# Substitutions in a nanobody against an NmrA family protein

The starting design is a 118-residue nanobody that sits across a strand and a helix of its target, an NmrA family NAD(P)-binding protein from Actinomycetes. Every structure and effect described here comes from computer prediction, with no experimental confirmation.

Target: MFTKYGVPTTFLRTTFYFDAFINGMPPARGEDGRLTISMPMADRLLSGIASEDIGRTAFAILKRGTEFIGETVSIAGDHLTGKEYAAGLSDVLGEEVVYQPPTWEDYRAFPFPLAIEFSNMFQFYAEDADRFTGDRDLAKVRALNPSLQSFATWLEAHKDELKSAQN

Starting nanobody: QVQLQESGGGLVQAGGSLRLSCAASGTNSRFLVAGWYRQAPGKERELVAGIDRDEKYWYADSVKSRFTISRDNAKNTVYLQMNSLKPEDTAVYYCAAVPNDAVLALYWGQGTQVTVSS

This is the structural model for those sequences.
Amino acid sequence: MFTKYGVPTTFLRTTFYFDAFINGMPPARGEDGRLTISMPMADRLLSGIASEDIGRTAFAILKRGTEFIGETVSIAGDHLTGKEYAAGLSDVLGEEVVYQPPTWEDYRAFPFPLAIEFSNMFQFYAEDADRFTGDRDLAKVRALNPSLQSFATWLEAHKDELKSAQN
Amino acid sequence: QVQLQESGGGLVQAGGSLRLSCAASGTNSRFLVAGWYRQAPGKERELVAGIDRDEKYWYADSVKSRFTISRDNAKNTVYLQMNSLKPEDTAVYYCAAVPNDAVLALYWGQGTQVTVSS
Repeated sequence: MFTKYGVPTTFLRTTFYFDAFINGMPPARGEDGRLTISMPMADRLLSGIASEDIGRTAFAILKRGTEFIGETVSIAGDHLTGKEYAAGLSDVLGEEVVYQPPTWEDYRAFPFPLAIEFSNMFQFYAEDADRFTGDRDLAKVRALNPSLQSFATWLEAHKDELKSAQN
Repeated sequence: QVQLQESGGGLVQAGGSLRLSCAASGTNSRFLVAGWYRQAPGKERELVAGIDRDEKYWYADSVKSRFTISRDNAKNTVYLQMNSLKPEDTAVYYCAAVPNDAVLALYWGQGTQVTVSS
């Protein structure tokens, strides 16, 4: 796909960043004392990617020359439910992490500056999850970027940072 | 909206040097990745040098040790220093880059001619 002025272009569409669990939205203690993640995804798959894999995949596209001109390349490293994200975090942190999604309306009402924007973003991901995951075929992305990290691989590589974010 | 503009091409004798520049407009973001390609007549466009966000470099074997890619983040500019030029380096040179904007896209420049005479 070209820009509106016909400049040769390849668009790179990302998704949720695993790195949010280190900064921005780390697991936090709920009232029952359990570490909790609260992405408002209901039971839908949330596509995610390590931020470092965005650059690696962009460089792989660059090394392919003109092959992707006029295309949109949609990327992810994994497709997981909120419970599966919580399970991965539980394994690496060595204690239970639970997934407790609010509704989108409740999330919008949270008293932080980007609550409305993030709720709208997660609602978009959740309502269109089949298309989002379908557009991001993990085998195709891994063929382009052989070092693409699954969530489990990324967790192991960043477990010290994840543990530090709890403190 | 984002546009890349190459400059610094021209005619040079074998053994000489040129420095190509690629400036981005329509964005204030640093490049996530950038590269220089060349295309000689009748040949496919090939990547000759690349650089990522972490200053990791890649060079084609045909230009290794002679070409150096670099960047100036304050100017949103990528450079290709070309030393010890050979007639086989004659080509149109294109830059391509992905600014680290909210919308990620690889853009290509229009190209600049480099001609190396014997």

Numbering runs sequentially along each chain and follows no antibody scheme. The nanobody's CDR3 lies along the target's Thr9–Leu12 strand, with Leu104, Leu106 and the adjoining framework residue Trp108 making backbone hydrogen bonds to target Leu12, Thr10 and Pro8, respectively. Nanobody Leu32, Val33, Tyr37, Leu47 and Trp58 cover the helical face formed by target Gly55, Ala58, Phe59, Leu62 and Lys63.

Each round alters the best design so far and is compared with it. Substitutions carry forward only where stated.

## Round 1: Gly35Arg and Ile51Val

The Gly35Arg, Ile51Val variant is predicted to be a far weaker binder. Originally, Gly35 in CDR1 grazes target Leu62, and Ile51 in CDR2 grazes target Phe59. The variant has no reliable placement. A long, charged arginine may not fit beside the leucine, though the valine could also contribute.

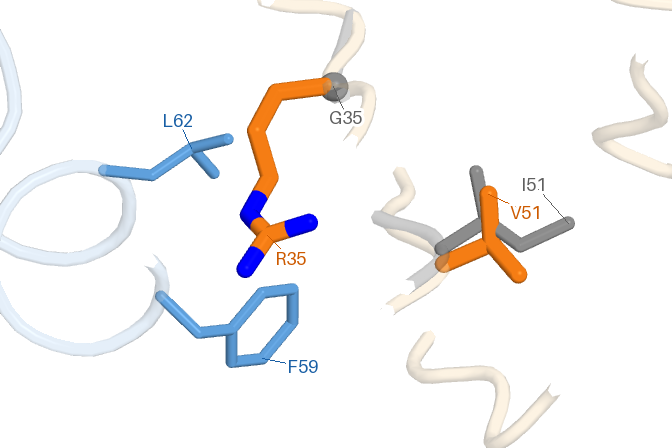
Gly35Arg and Ile51Val overlaid on the earlier pose near target Phe59 and Leu62, with old side chains gray, new ones orange and target residues blue. Only one of the repeated predictions is pictured each time, with dashes for its possible hydrogen bonds; the discussion ignores those that don't recur across predictions.

## Round 2: Val103Ile and Ala105Arg

With Val103Ile and Ala105Arg, predicted affinity falls sharply. Both original CDR3 residues rest on target Phe11, and the variant finds no convincing pose. Isoleucine adds little bulk, so the large, charged arginine is the likelier difficulty.

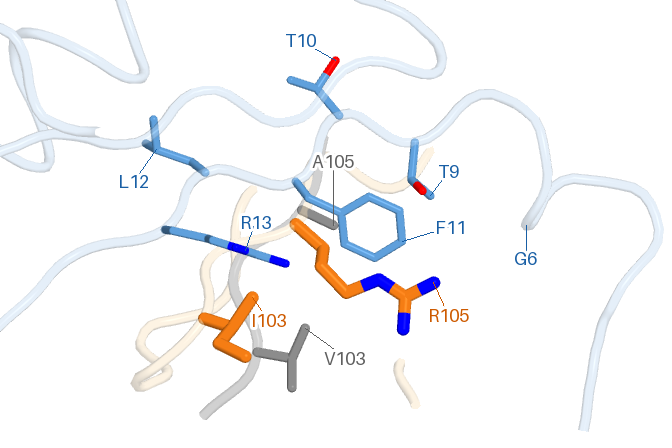
Val103Ile and Ala105Arg near target Thr10, Phe11 and Leu12.

## Round 3: Trp58Tyr and Ala105Arg

The sequence containing Trp58Tyr and Ala105Arg is modelled to bind much more loosely. In CDR2, tyrosine keeps tryptophan's contacts with target Phe59 and Lys63. Arg105 still meets target Phe11 and also reaches Thr9. These contacts do not explain the loss, but Ala105Arg is common to this setback and the previous one.

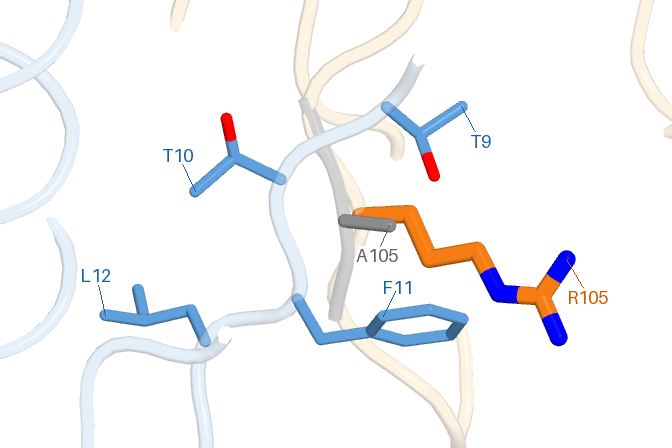
Ala105Arg beside target Thr9 and Phe11.

## Round 4: Leu32Phe and Leu106Glu

Leu32Phe with Leu106Glu is a large predicted setback. Leu32 in CDR1 had lain against target Gly55, and Leu106 had bonded to the backbone of target Thr10. Now the placement is uncertain. Phenylalanine may crowd the helix, or glutamate may be costly to shield from water.

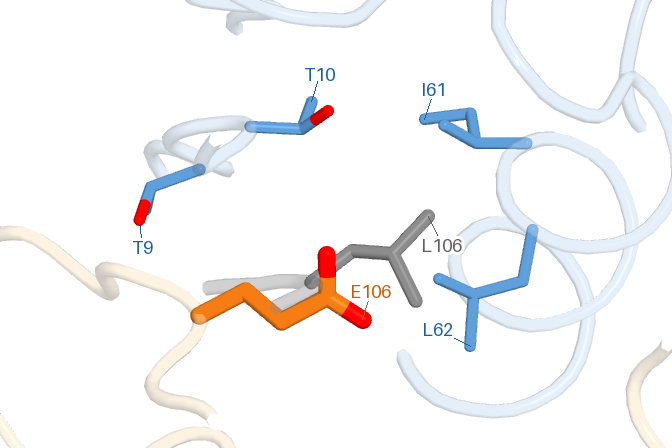
Leu106Glu near target Thr10, Ile61 and Leu62.

## Round 5: Gly50Phe and Trp58Phe

Gly50Phe and Trp58Phe are expected to weaken binding greatly. In CDR2, Phe50 presses on target Phe59, which glycine only brushed, while Phe58 keeps Phe59 but loses Lys63. Nanobody Val33 loses target Ala58 and Leu62, and Tyr37 loses its hydrogen bond to the Leu62 backbone. The ring at position 50 may prop the surfaces apart, so a new contact can cost existing ones.

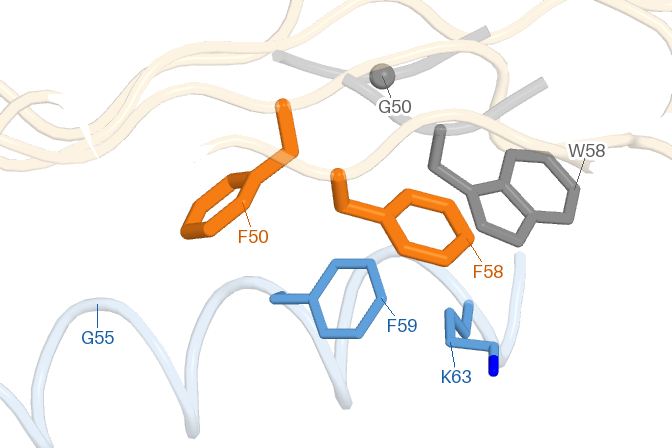
Gly50Phe and Trp58Phe near target Phe59 and Lys63.

## Round 6: Gly35Asp, Gly50Ile and Leu104Arg

The form with Gly35Asp, Gly50Ile and Leu104Arg performs far worse in prediction. The glycines had lightly touched target Leu62 and Phe59, while Leu104 had both packed against and hydrogen-bonded to target Leu12. No dependable pose remains. Added bulk and charge beside these nonpolar residues are plausible causes.

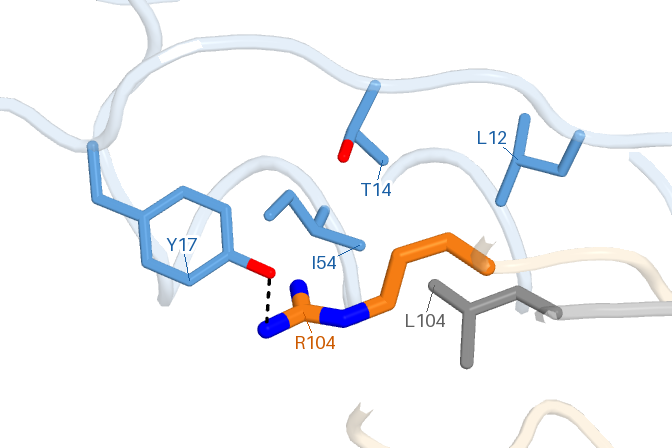
Leu104Arg near target Leu12, Tyr17 and Ile54.

## Round 7: Trp58Tyr, Ala105Pro and Leu106Phe

The Trp58Tyr, Ala105Pro, Leu106Phe variant is computed to be a much weaker binder. The original residues met target Phe59 and Lys63, Phe11, and Thr10, respectively, but the variant cannot be placed with confidence. Proline restricts the backbone and lacks an amide hydrogen, so it may disturb CDR3's pairing with the target strand.

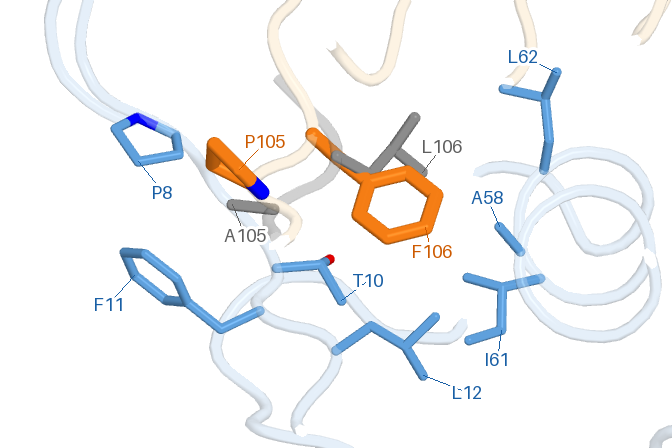
Ala105Pro and Leu106Phe near target Thr10, Phe11 and Leu62.

## Round 8: Leu106His and Tyr107Gln

Under Leu106His and Tyr107Gln, predicted affinity is greatly diminished. Leu106 had paired with target Thr10, and Tyr107 had leaned on target Thr3 and Thr9. The new pose is unresolved. Perhaps these more polar replacements remove packing that steadies CDR3.

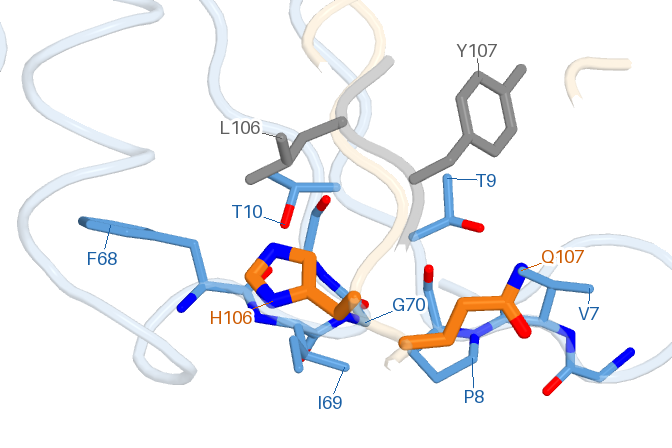
Leu106His and Tyr107Gln overlaid on the earlier pose near target Pro8, Thr9 and Thr10.

## Round 9: Leu104Asn and Leu106Val

The sequence carrying Leu104Asn and Leu106Val is predicted to bind far less tightly. The leucines had made backbone bonds to target Leu12 and Thr10, and no credible pose replaces theirs. Both new residues could still form such bonds, which suggests that the leucine side chains matter too.

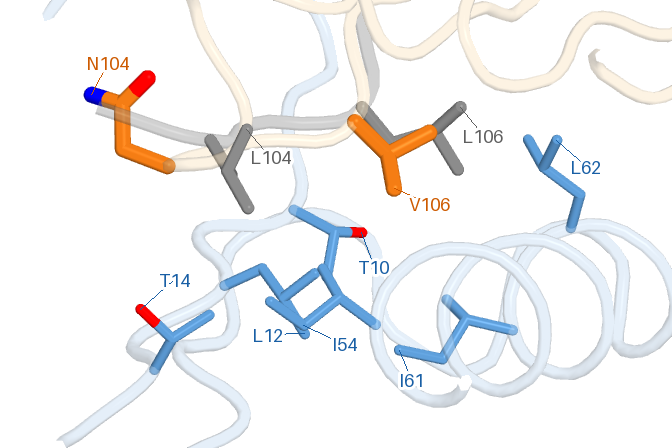
Leu104Asn and Leu106Val near target Thr10, Leu12 and Ile54.

## Round 10: Arg53Glu and Tyr57Leu

Arg53Glu with Tyr57Leu is a predicted improvement, and both carry forward. Neither CDR2 position touches the target consistently, before or after, so direct contacts offer no explanation. The charge reversal or a change in loop shape might act indirectly.

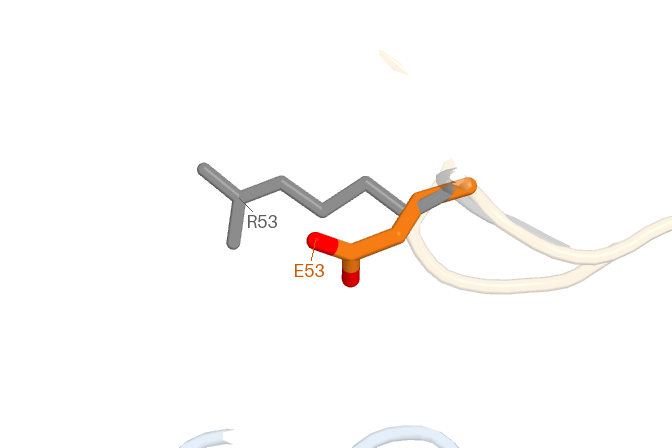
Arg53Glu, with no target residue close enough to draw.

## Round 11: Lys56Thr, Trp58Tyr and Val98Met

Lys56Thr, Trp58Tyr and Val98Met are expected to improve binding, and all join the best design so far. In CDR2, Thr56 meets target Phe59 where lysine had no stable contact, and Tyr58 preserves the contacts with Phe59 and Lys63. In CDR3, Val98 only skimmed target Ala58, whereas the longer Met98 packs against both Ala58 and Leu12.

Better coverage of nonpolar surface is a plausible reason, though no substitution can take sole credit. Trp58Tyr also appeared in rounds 3 and 7, which shifts suspicion there toward its partners.

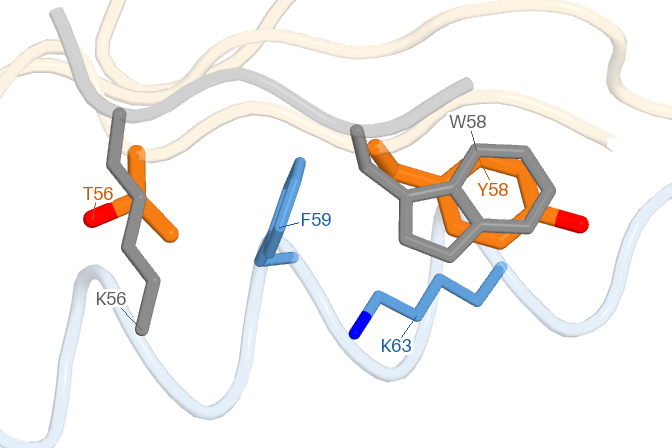
Lys56Thr and Trp58Tyr beside target Phe59 and Lys63.

## Round 12: Gly50Arg and Tyr58Lys

The Gly50Arg, Tyr58Lys form is predicted to perform far worse than the best design so far. Arg50 lies against target Phe59, which glycine only grazed, but Lys58 gives up the aromatic ring's contacts with Phe59 and Lys63. Nanobody Leu32 and Leu47 also lose helix contacts, despite new hydrogen bonds elsewhere. Crowding, or added positive charge near target Lys63, could be responsible.

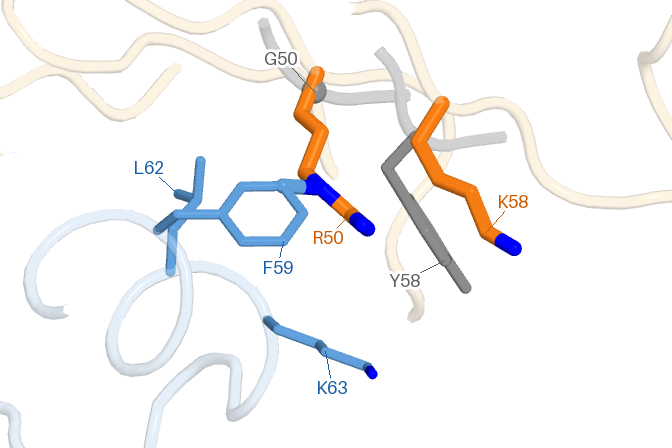
Gly50Arg and Tyr58Lys near target Phe59, Leu62 and Lys63.

## Round 13: Gly35Thr and Leu106Asp

The Gly35Thr, Leu106Asp variant is modelled as a far weaker binder. Gly35 had sat just against target Leu62, and Leu106 had by now made backbone bonds with target Thr9 and Thr10. The variant has no settled pose. As in round 4, an acid may be a poor stand-in for this leucine, and threonine may crowd position 35.

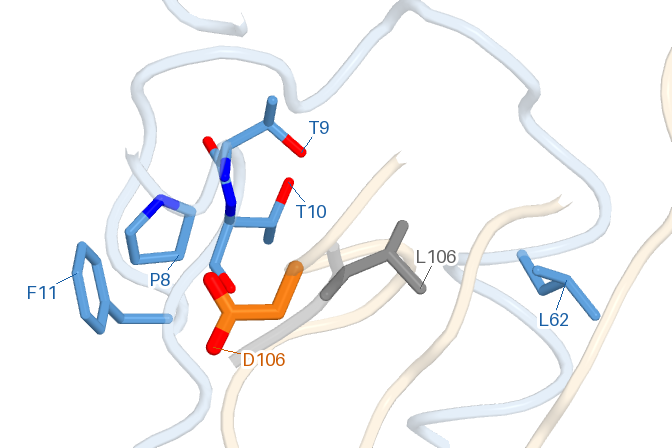
Leu106Asp overlaid on the earlier pose near target Thr9, Thr10 and Leu62.

## Round 14: Leu32Asp and Gly35Leu

With Leu32Asp and Gly35Leu, computed affinity drops steeply. Asp32 loses leucine's contacts with target Gly55 and Ala58. Leu35 goes beyond glycine's light touch to reach target Phe59, Leu62 and Lys63, but the pose shifts and nanobody Val33, Leu47 and Tyr58 each lose a helix contact. Even a nonpolar side chain at 35 may displace the helix.

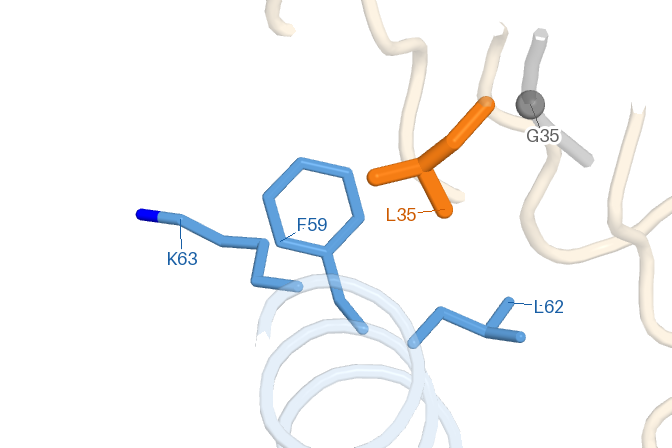
Gly35Leu against target Phe59, Leu62 and Lys63.

## Round 15: Ser29Ala and Pro99Phe

The sequence containing Ser29Ala and Pro99Phe is predicted to bind more tightly, and both are kept. Neither position, in CDR1 and CDR3 respectively, has a lasting target contact before or after. Nanobody Leu104 gains target Ile54, while Leu32 and Met98 lose target Ala58 and Val103 loosens from target Phe11. Removing proline might let CDR3 settle differently, but the contacts leave the gain unexplained.

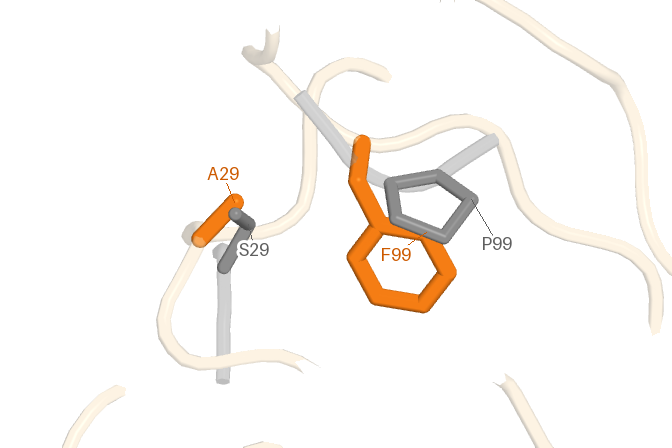
Ser29Ala and Pro99Phe, with no target residue near enough to draw.

## Round 16: Gly35Arg and Val103Ile

Gly35Arg with Val103Ile amounts to a large predicted setback. Gly35 had brushed target Leu62, and Val103 had brushed target Phe11 and Leu12. No reliable pose emerges. Arginine again looks too large, although both substitutions have appeared only in losing combinations.

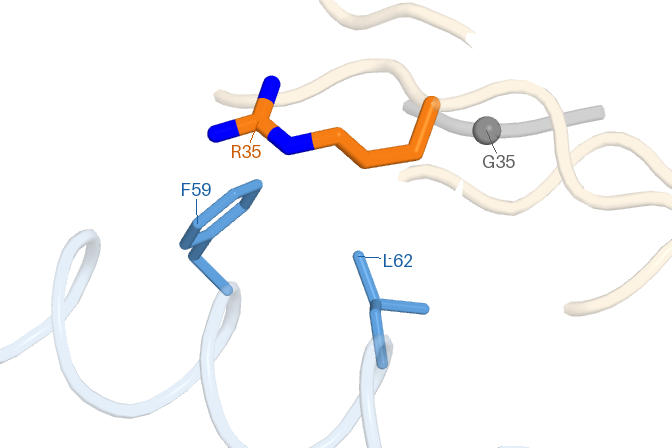
Gly35Arg near target Phe59 and Leu62.

## Round 17: Leu32Val and Gly35Ser

Leu32Val and Gly35Ser are expected to weaken binding severely. The original residues met target Gly55 and, lightly, Leu62, and the variant's placement is uncertain. Valine may fall short of the helix, or even serine may be too much at position 35.

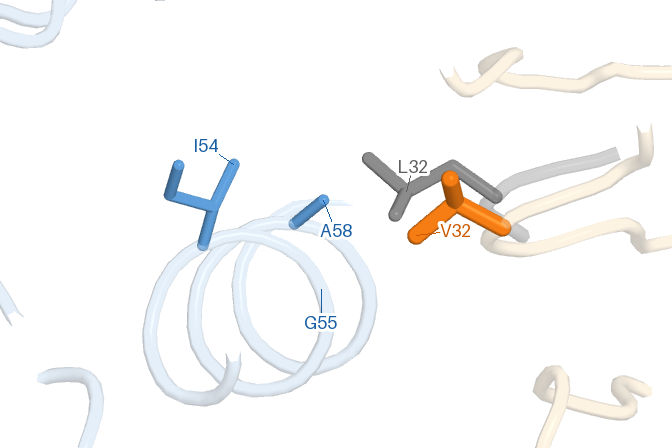
Leu32Val near target Ile54, Gly55 and Ala58.

## Round 18: Ile51Leu and Leu106Tyr

The Ile51Leu, Leu106Tyr form performs worse in prediction, though less drastically than the other losing variants. Position 51 still just grazes target Phe59. Tyr106 keeps the backbone bonds to target Thr9 and Thr10, adds packing on Ile61 and Leu62, and hydrogen-bonds to the Ala58 backbone. Nanobody Leu104 loses target Ile54, but the contacts do not clearly explain the decline.

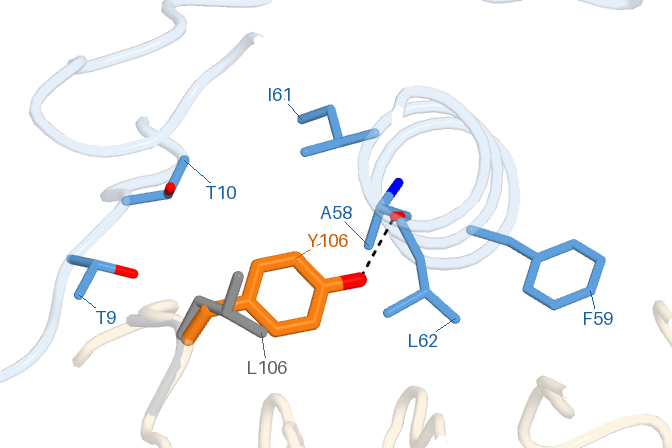
Leu106Tyr among target Thr10, Ala58, Ile61 and Leu62.

## The final design

The best design overall comes from round 15 and carries Ser29Ala, Arg53Glu, Lys56Thr, Tyr57Leu, Trp58Tyr, Val98Met and Pro99Phe. It is predicted to bind far better than the start, with a confidently modelled interface.

Final nanobody: QVQLQESGGGLVQAGGSLRLSCAASGTNARFLVAGWYRQAPGKERELVAGIDEDETLYYADSVKSRFTISRDNAKNTVYLQMNSLKPEDTAVYYCAAMFNDAVLALYWGQGTQVTVSS

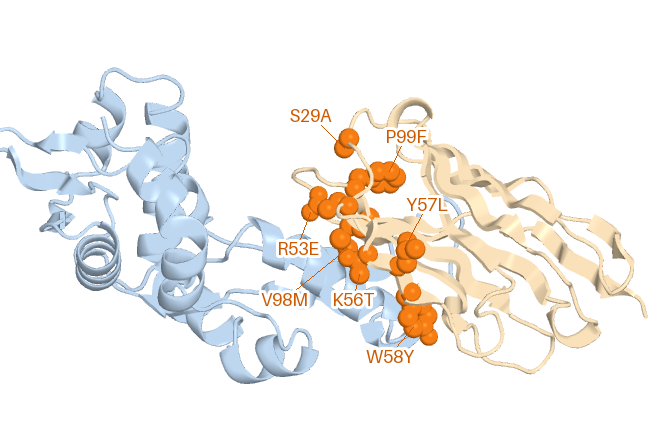
The final complex, with the target pale blue, the nanobody pale orange and side chains that differ from the start as orange spheres.

## What this target wants from a binder

Along the target strand, the predictions favor a CDR3 that pairs backbone to backbone with Thr9, Thr10 and Leu12. They favor leucines at nanobody positions 104 and 106, a small alanine at 105 against target Phe11, and a flexible, nonpolar Met98 reaching target Leu12.

On the helix, they favor nonpolar packing from nanobody Leu32, Val33 and Leu47, with Tyr37 hydrogen-bonding to the backbone of target Leu62. Target Phe59 is well served by a compact Thr56 and a tyrosine or tryptophan at 58, which also meets target Lys63.

The predictions disfavor any side chain tried at nanobody Gly35 or Gly50, charged residues at 104–106, proline at 105, and the replacements tried for Leu32. Because substitutions always came in groups, these preferences are inferences. Every predicted gain leaves those positions intact and changes residues at or beyond the rim of the interface.